Designing a minibinder against a GAF domain

The target is FOG: GAF domain, from the Terrabacteria group.

Target sequence: MSMIAYIGFNFPIKRNEGDVEHEYEVDYVCPDAEHLNIVKQKHFTTPYIFEILQFANPIWELTDYNKAYSPHNYEKSKKNFLDLCHSLKELLPKGDICEIYICWDGEENEDLEVELKINLNDLQIEAIEIYEKCFIRVEN

Starting minibinder: KINFLFMPYNPEWPREIRIEFFRYKVALYRSVLEKQVPPGSPRYERIKAALEVAEARLARELA

Co-folded model of the target and the binder:
């Protein structure tokens, strides 16, 4: 069983949705249609949903536990989250939002446990803690 | 340094940038398959298929 991060936008990211050669893009690599529909209906208000694939030290390791007991990994996860936020700040029009939901693959229909709100223009990074069943509203 | 996160492939990029893009995709998919997704799952197979495409595209650019 593995962790998965969903991200939702109010606009499509891909320029050419029908491009068959690129159907295995990073953001669309793992669309289980049932799981995607659950996230769309249960957790998100945004209609264009993708998966975020991440290298080691994914954002769900940005935790106070890791800050205390694995600080090198915590700092790497923090850098990965800041890089994601920089990408989102460039991608989202001013006044727009995106939504992130993190869960175990297969647990999309379970209730969220934590809600976060993040302003890309005032991140407050030291106050952010990301676990599973965590919903994040990201505002630009 | 180019940030390829959420960036669709652009065939009009210079060859060096196309190579860098496919090296990024291959590295990302390999890391995910080795460390995050159990073999034999449907999700594993979808990501593995994407890796195979990225590897073929990288090989084509390097030839």
């Amino acid at each position: 069983m593995s962790m998965i991060a969903y991200i939702g936008f109010n606009f499509p990211i891909k320029r050419n949705e029908g491009d068959v050669e690129h159907e295995y893009e990073v953001d669309y690599v793992c669309p289980d249609a049932e799981h995607l529909n659950i996230v769309k209906q249960k957790h998100f208000t945004t209609p264009y949903i993708f998966e975020i694939l991440q290298f080691a030290n994914p954002i769900w390791e940005l935790t106070d536990y890791n800050k205390a007991y694995s600080p090198h990994n915590y700092e790497k996860s923090k850098k990965n989250f800041l890089d994601l936020c920089h990408s989102l700040k460039e991608l989202l029009p001013k006044g727009d939002i995106c939504e992130i939901y993190i869960c175990w693959d297969g647990e999309e229909n379970e209730d969220l446990e934590v809600e976060l709100k993040i302003n890309l223009n005032d991140l407050q990074i030291e106050a952010i803690e990301i676990y599973e069943k965590c919903f994040i509203r990201v505002e630009n | 340094k180019i940030n390829f996160l959420f960036m669709p492939y652009n065939p009009e990029w210079p060859r060096e940038i196309r190579i860098e893009f496919f090296r990024y995709k291959v590295a990302l998919y390999r890391s995910v398959l080795e460390k995050q997704v159990p073999p034999g799952s449907p999700r594993y197979e979808r990501i593995k298929a994407a890796l195979e495409v990225a590897e073929a595209r990288l090989a084509r650019e390097l030839a």

Every structure and every change in binding described here is a prediction, and none has been measured.

We begin with valine in place of the binder's Ala27 and phenylalanine in place of Gln36, a pair predicted to be deleterious. In the starting design these first-helix residues meet a target loop: Ala27 rests against Phe55, and Gln36 hydrogen-bonds to the backbone of Gln54. A phenyl ring cannot make that bond, but the candidate has no reliable pose to confirm this explanation.

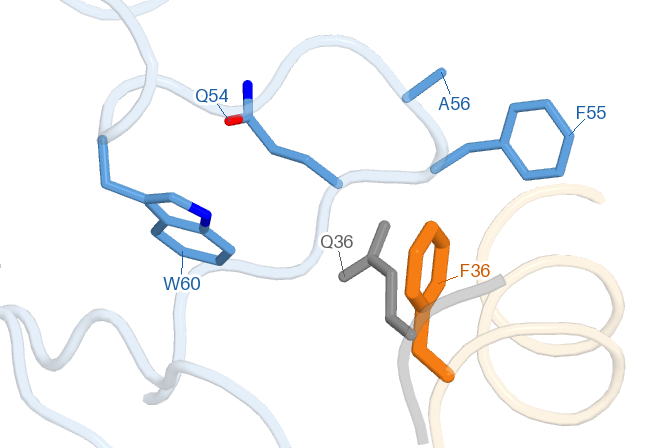
Phenylalanine in place of Gln36 near target Gln54 and Phe55, with the old side chain gray, the new one orange and the target's residues blue. The close-ups each come from a single predicted structure, whose polar contacts are dashed; some don't hold up in repeat predictions, and the text doesn't count them.

Alanine in place of Val37, in the loop between the binder's helices, is disfavored by the calculation. The valine only grazes target Ser2, so its contacts hardly explain why the model can no longer place the binder with confidence.

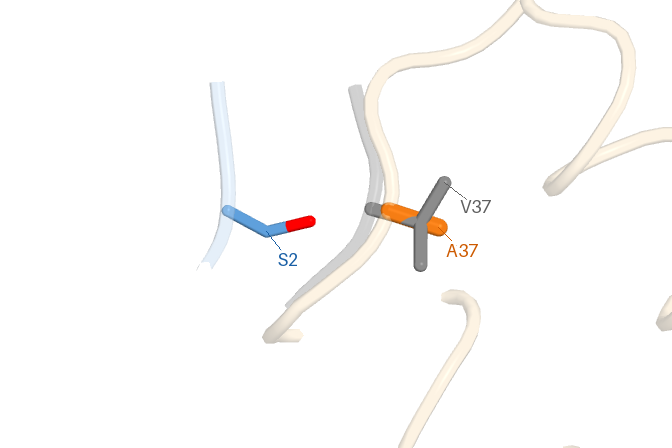
Alanine in place of Val37, beside target Ser2.

With glutamate in place of Phe6 and tyrosine in place of Ala50, predicted affinity is lower. Phe6, in the binder's opening loop, lies against target Ile7, Leu84, Leu88 and Leu91, while Ala50 in the second helix just reaches Val29. A charge would probably suit that oily patch poorly, though the new pose is uncertain. The starting design remains the incumbent.

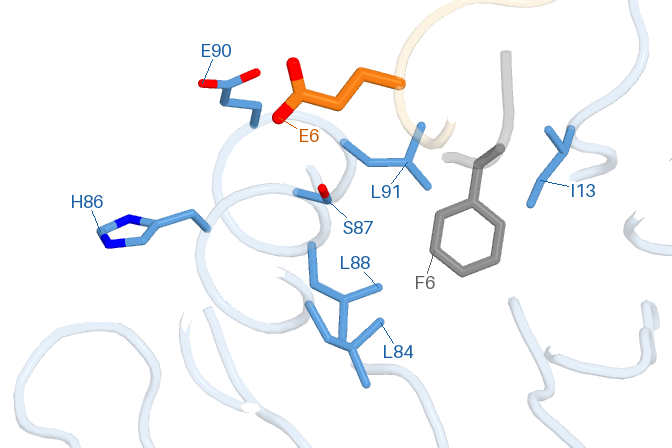
Glutamate in place of Phe6, laid onto the earlier pose near target Leu84, Leu88 and Leu91.

Glycine in place of Pro8 is predicted to be beneficial. The proline has no steady partner, whereas the glycine brushes target Lys14, Arg15, Asp27 and Tyr28, and binder Pro11 now rests on Asn16. Glycine adds flexibility and a backbone NH, which may let the opening loop settle onto the target. This candidate becomes the incumbent.

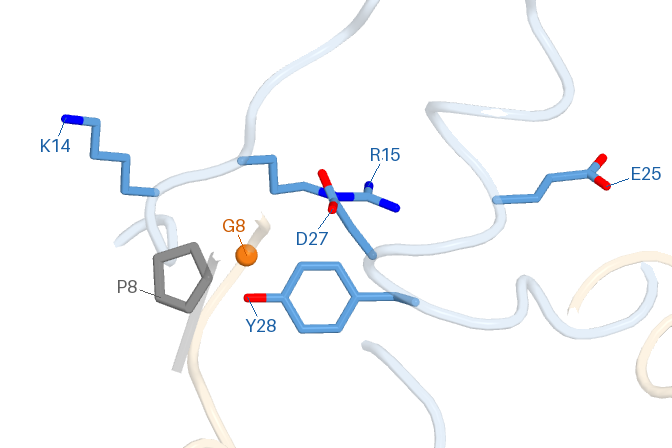
Glycine in place of Pro8, with target Lys14, Arg15, Asp27 and Tyr28.

Next come glutamate in place of Phe21 and isoleucine in place of Leu28, and the modelled interface deteriorates sharply. Both sit in the first helix, where Phe21 skims target Asp27 and Leu28 nestles against Leu53, Gln54 and Phe55. Repulsion from Asp27 or a poorer hydrophobic fit could be responsible, but no dependable pose emerges.

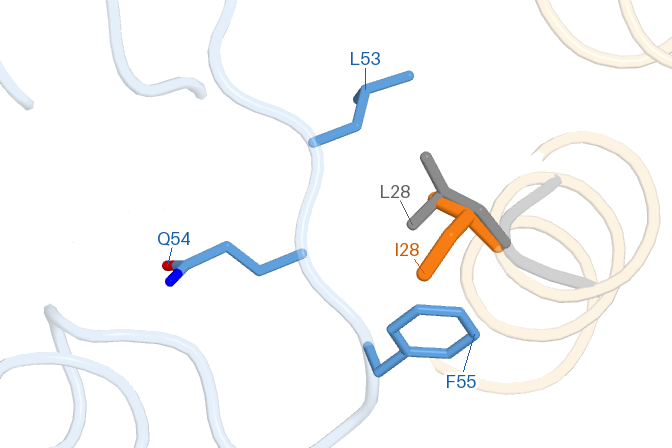
Isoleucine in place of Leu28, laid onto the earlier pose beside target Leu53, Gln54 and Phe55.

Arginine in place of Gln36, with glutamine in place of Arg57, is strongly disfavored by the calculation. This replaces the side chain bonded to the target's Gln54 backbone and removes a salt bridge from the second helix to Glu23. Either change could matter, and the candidate's placement is too uncertain to say more.

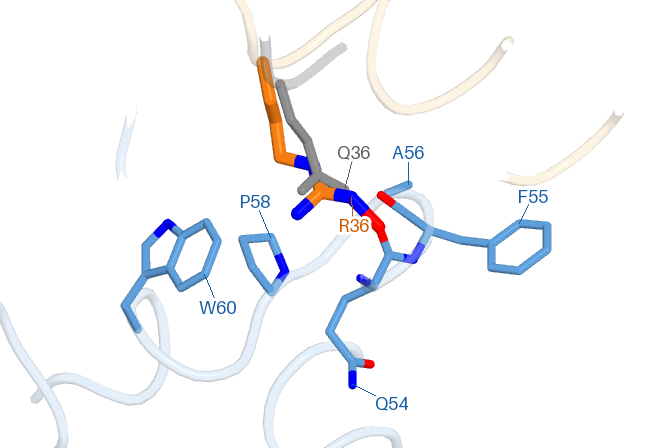
Arginine in place of Gln36, near target Gln54, Phe55 and Trp60.

Alanine in place of Leu28 and arginine in place of Tyr29 are predicted to impair binding severely. Both original residues cover target Leu53; Leu28 also meets Phe55, and Tyr29 lies on Val29 and bonds to the Val26 backbone. Shrinking one and charging the other plausibly strips away nonpolar packing, although the model finds no convincing pose.

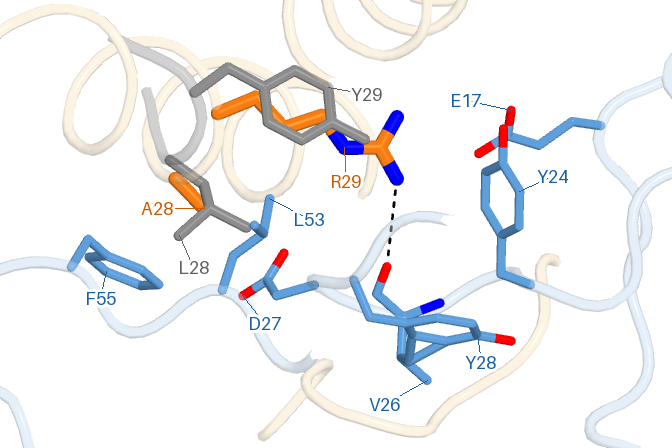
Alanine in place of Leu28 and arginine in place of Tyr29, with target Val26, Leu53 and Phe55.

Now we try aspartate in place of Ser31 and tyrosine in place of Ala50, and the modelled interface improves. Asp31 keeps the serine's contact with target Phe55 and adds a hydrogen bond to the Ala56 backbone. Tyr50 fills space that alanine scarcely reached, lying against Tyr28 and Val29 and bonding to the Cys30 backbone. Both are carried forward. The earlier setback with Tyr50 may therefore have come from its partner, Glu6.

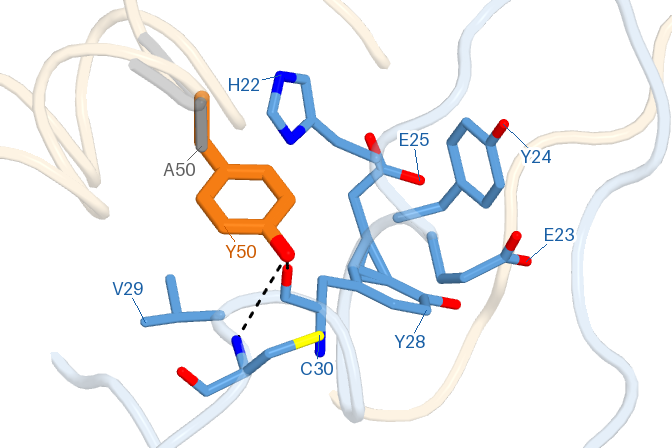
Tyrosine in place of Ala50, with target Tyr28, Val29 and Cys30.

Phenylalanine in place of Tyr50 is predicted to be neutral. The bond to target Cys30 disappears, but the ring stays on Tyr28 and Val29 and also meets Glu25. The hydroxyl thus seems dispensable here, and the incumbent keeps its tyrosine.

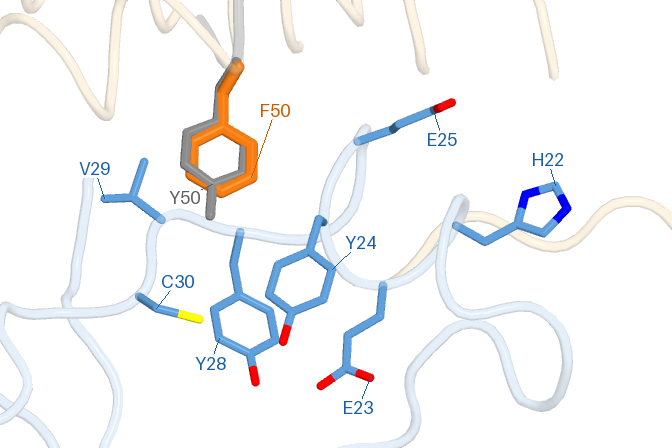
Phenylalanine in place of Tyr50, with target Glu25, Tyr28, Val29 and Cys30.

Tyrosine in place of Phe6, together with arginine in place of Ser41, is favored by the calculation. The pose shifts: the ring at position 6 leaves target Leu88 and Leu91, packs against Asn80, Asp83 and Leu84, and hydrogen-bonds to Gln54 and Asn80. Binder Asn3 trades Ser87 for Asp83. Between the helices, where serine had no lasting contact, Arg41 forms salt bridges with Asp32 and Asp105. Either mutation could account for the gain, and both join the incumbent.

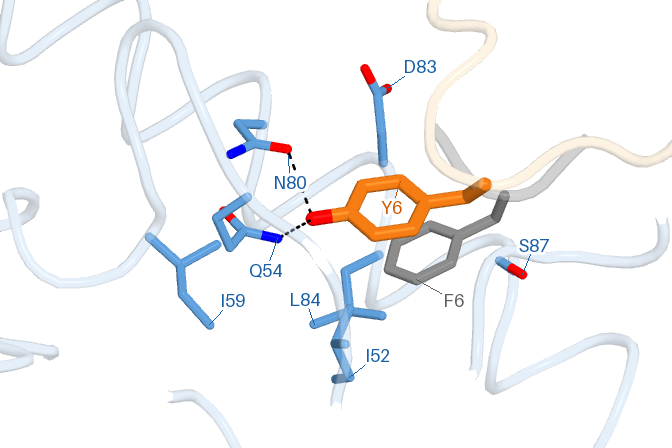
Tyrosine in place of Phe6, with the old binder laid onto the new pose near target Gln54, Asn80, Asp83 and Leu84.

With leucine in place of Tyr9 and asparagine in place of Gln36, predicted affinity is much lower. Tyr9 lies on target Glu23 and pairs its backbone with Tyr24, while leucine merely brushes Asn16. Asn36 bonds to Ser2 through its own backbone but loses the Gln54 bond, perhaps because it is shorter than glutamine. Both the opening loop and the first helix appear to lose a foothold.

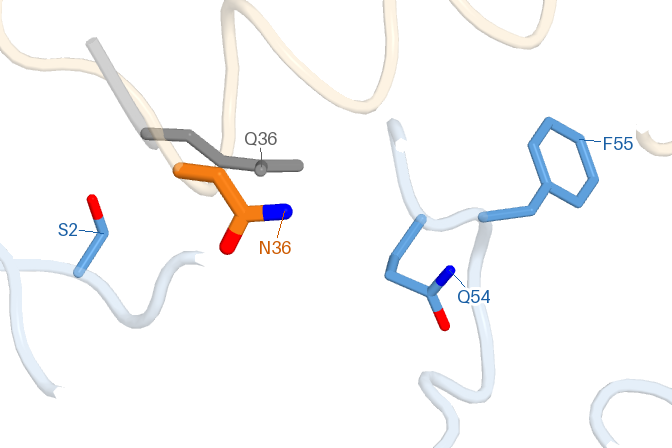
Asparagine in place of Gln36, with target Ser2, Gln54 and Phe55.

Leucine in place of Met7 and lysine in place of Val53 are predicted to improve binding. Leu7, like the methionine, touches the target only lightly, around Glu25. In the second helix, Lys53 rests on Gly18, whereas valine met Tyr24. Elsewhere, binder Tyr6 gains contact with Ile52 and Arg46 bonds to the Pro31 backbone. These modest changes offer no clear cause, but the pair is kept.

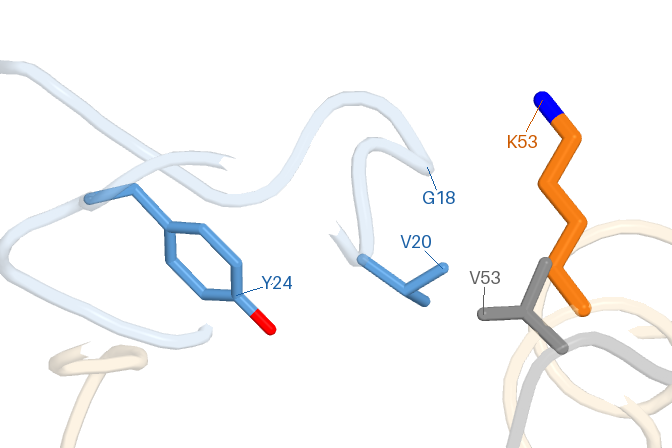
Lysine in place of Val53, with target Gly18, Val20 and Tyr24.

Phenylalanine in place of Tyr6, with tryptophan in place of Ile47, is predicted to be strongly deleterious. The pose shifts, and the ring returns to target Leu88 and Leu91, giving up its bonds to Gln54 and Asn80 and its backbone pairing with Asp27. Binder Asn3 swings back to Ser87. Trp47 covers Val29, Glu51 and Leu53, where isoleucine only skimmed Leu53. The hydroxyl may help hold the newer pose, though the bulky tryptophan could also be displacing it.

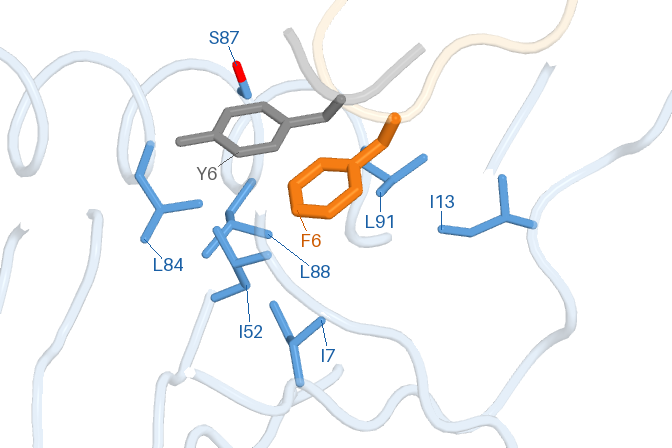
Phenylalanine in place of Tyr6, with the old binder laid onto the new pose near target Ile7, Leu84, Leu88 and Leu91.

Phenylalanine in place of Tyr6 returns, now with aspartate in place of Arg43, and predicted affinity is far lower. In the incumbent, Arg43 in the second helix forms salt bridges with target Asp32, Glu51 and Asp105. Aspartate would probably be repelled there, on top of any cost of losing the Tyr6 hydroxyl. No trustworthy pose is available to check this.

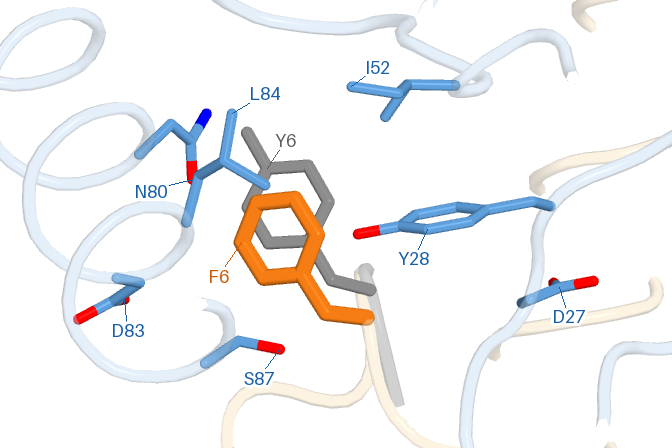
Phenylalanine in place of Tyr6, laid onto the earlier pose near target Asp27, Asn80, Asp83 and Leu84.

The calculation heavily disfavors leucine in place of Asn3 combined with asparagine in place of Lys25. Asn3 hydrogen-bonds to Asn80 and Asp83 on a target helix, and Lys25 in the binder's first helix pairs with Asp27. Leucine has no polar group and asparagine no charge, so both links are presumably lost, although the pose is unresolved.

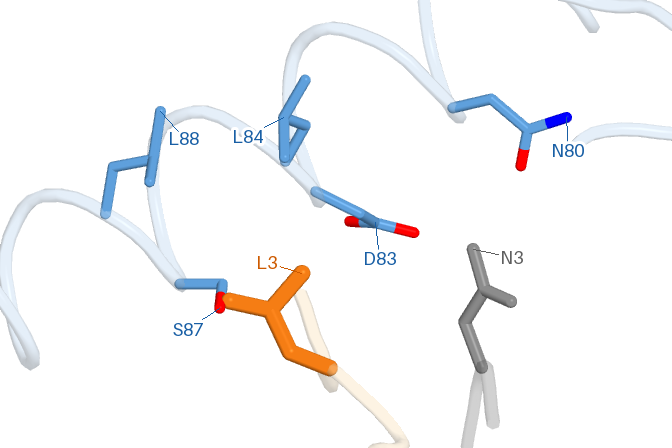
Leucine in place of Asn3, laid onto the earlier pose near target Asn80 and Asp83.

With phenylalanine in place of Leu28 and alanine in place of Val32, the modelled interface deteriorates markedly. Phe28 still meets target Leu53 and Phe55 and adds Asp27, while Ala32 retains valine's contact with Leu53. However, binder Tyr24 comes off Phe55 and Asn3 loses its bond to Asn80. The altered sizes may seat the helix differently, with effects some distance away.

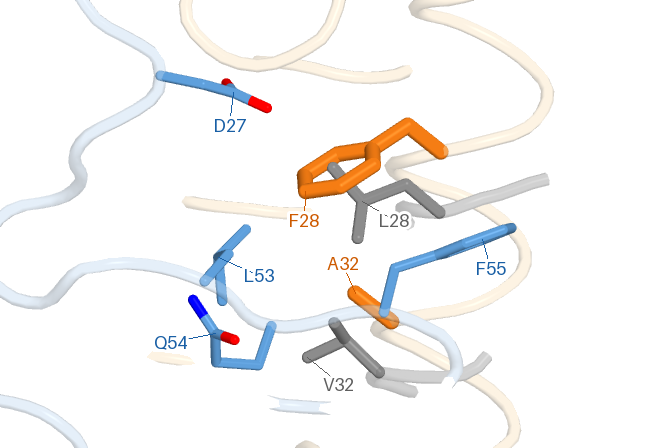
Phenylalanine in place of Leu28 and alanine in place of Val32, with target Asp27, Leu53 and Phe55.

Isoleucine in place of Leu28, with aspartate in place of Ala54, is predicted to impair binding greatly. Ile28 keeps target Phe55 but loses Leu53, suggesting that the branch near its backbone fits less well. In the second helix, Asp54 grazes Asn16 where alanine grazed Val20. The binder's Arg41 also loses its salt bridge to Asp32, and Asn3 its bond to Asn80.

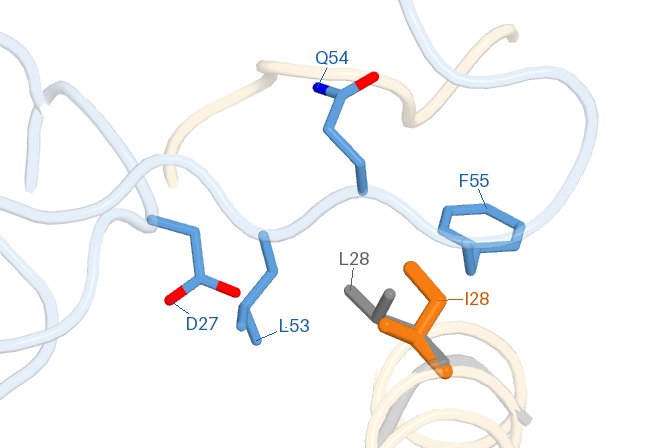
Isoleucine in place of Leu28, with target Leu53, Gln54 and Phe55.

The best design overall is therefore the incumbent carrying Tyr6, Leu7, Gly8, Asp31, Arg41, Tyr50 and Lys53. Its interface is modelled with confidence, and its predicted affinity is far higher than that of the starting design.

Final sequence: KINFLYLGYNPEWPREIRIEFFRYKVALYRDVLEKQVPPGRPRYERIKAYLEKAEARLARELA

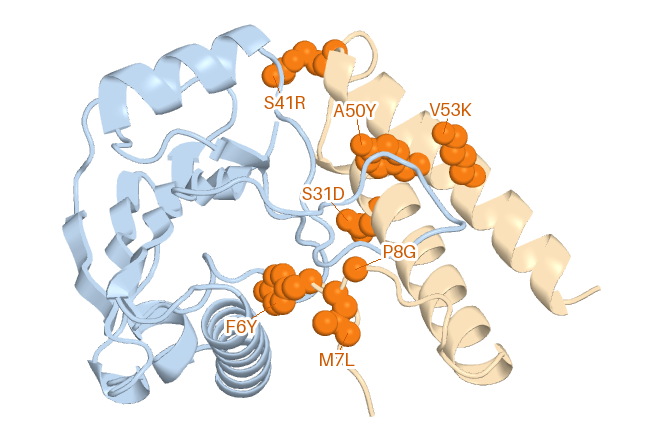
The final complex, with the target pale blue, the binder pale orange and the side chains that differ from the start as orange spheres.

So what does this target want? In the binder's opening loop, the predictions favor glycine at position 8, whose backbone ends up paired with target Glu25, between the backbone bonds of Tyr6 to Asp27 and Tyr9 to Tyr24. They also favor polar groups toward Gln54, Asn80 and Asp83, supplied by Tyr6 and Asn3. In the first helix, they favor nonpolar packing on target Leu53 and Phe55, centered on Leu28 and supported by Tyr24, Tyr29 and Val32, with Gln36 reaching the Gln54 backbone.

The target's acidic surface appears to call for positive charge: binder Arg41, Arg43 and Arg46 around the patch formed by Asp32, Glu51 and Asp105, Lys25 at Asp27, and Arg57 and Arg60 at Glu21. Position 50 seems to suit an aromatic ring against target Val29, with or without a hydroxyl.

The calculations argue against acidic residues at binder positions 6, 21 and 43, against reshaping Leu28 or replacing Gln36, against trimming Val37, and against removing the Tyr6 hydroxyl once the newer pose is established. Apart from Val37, these warnings come from paired mutations, so the blame on any one residue remains an inference.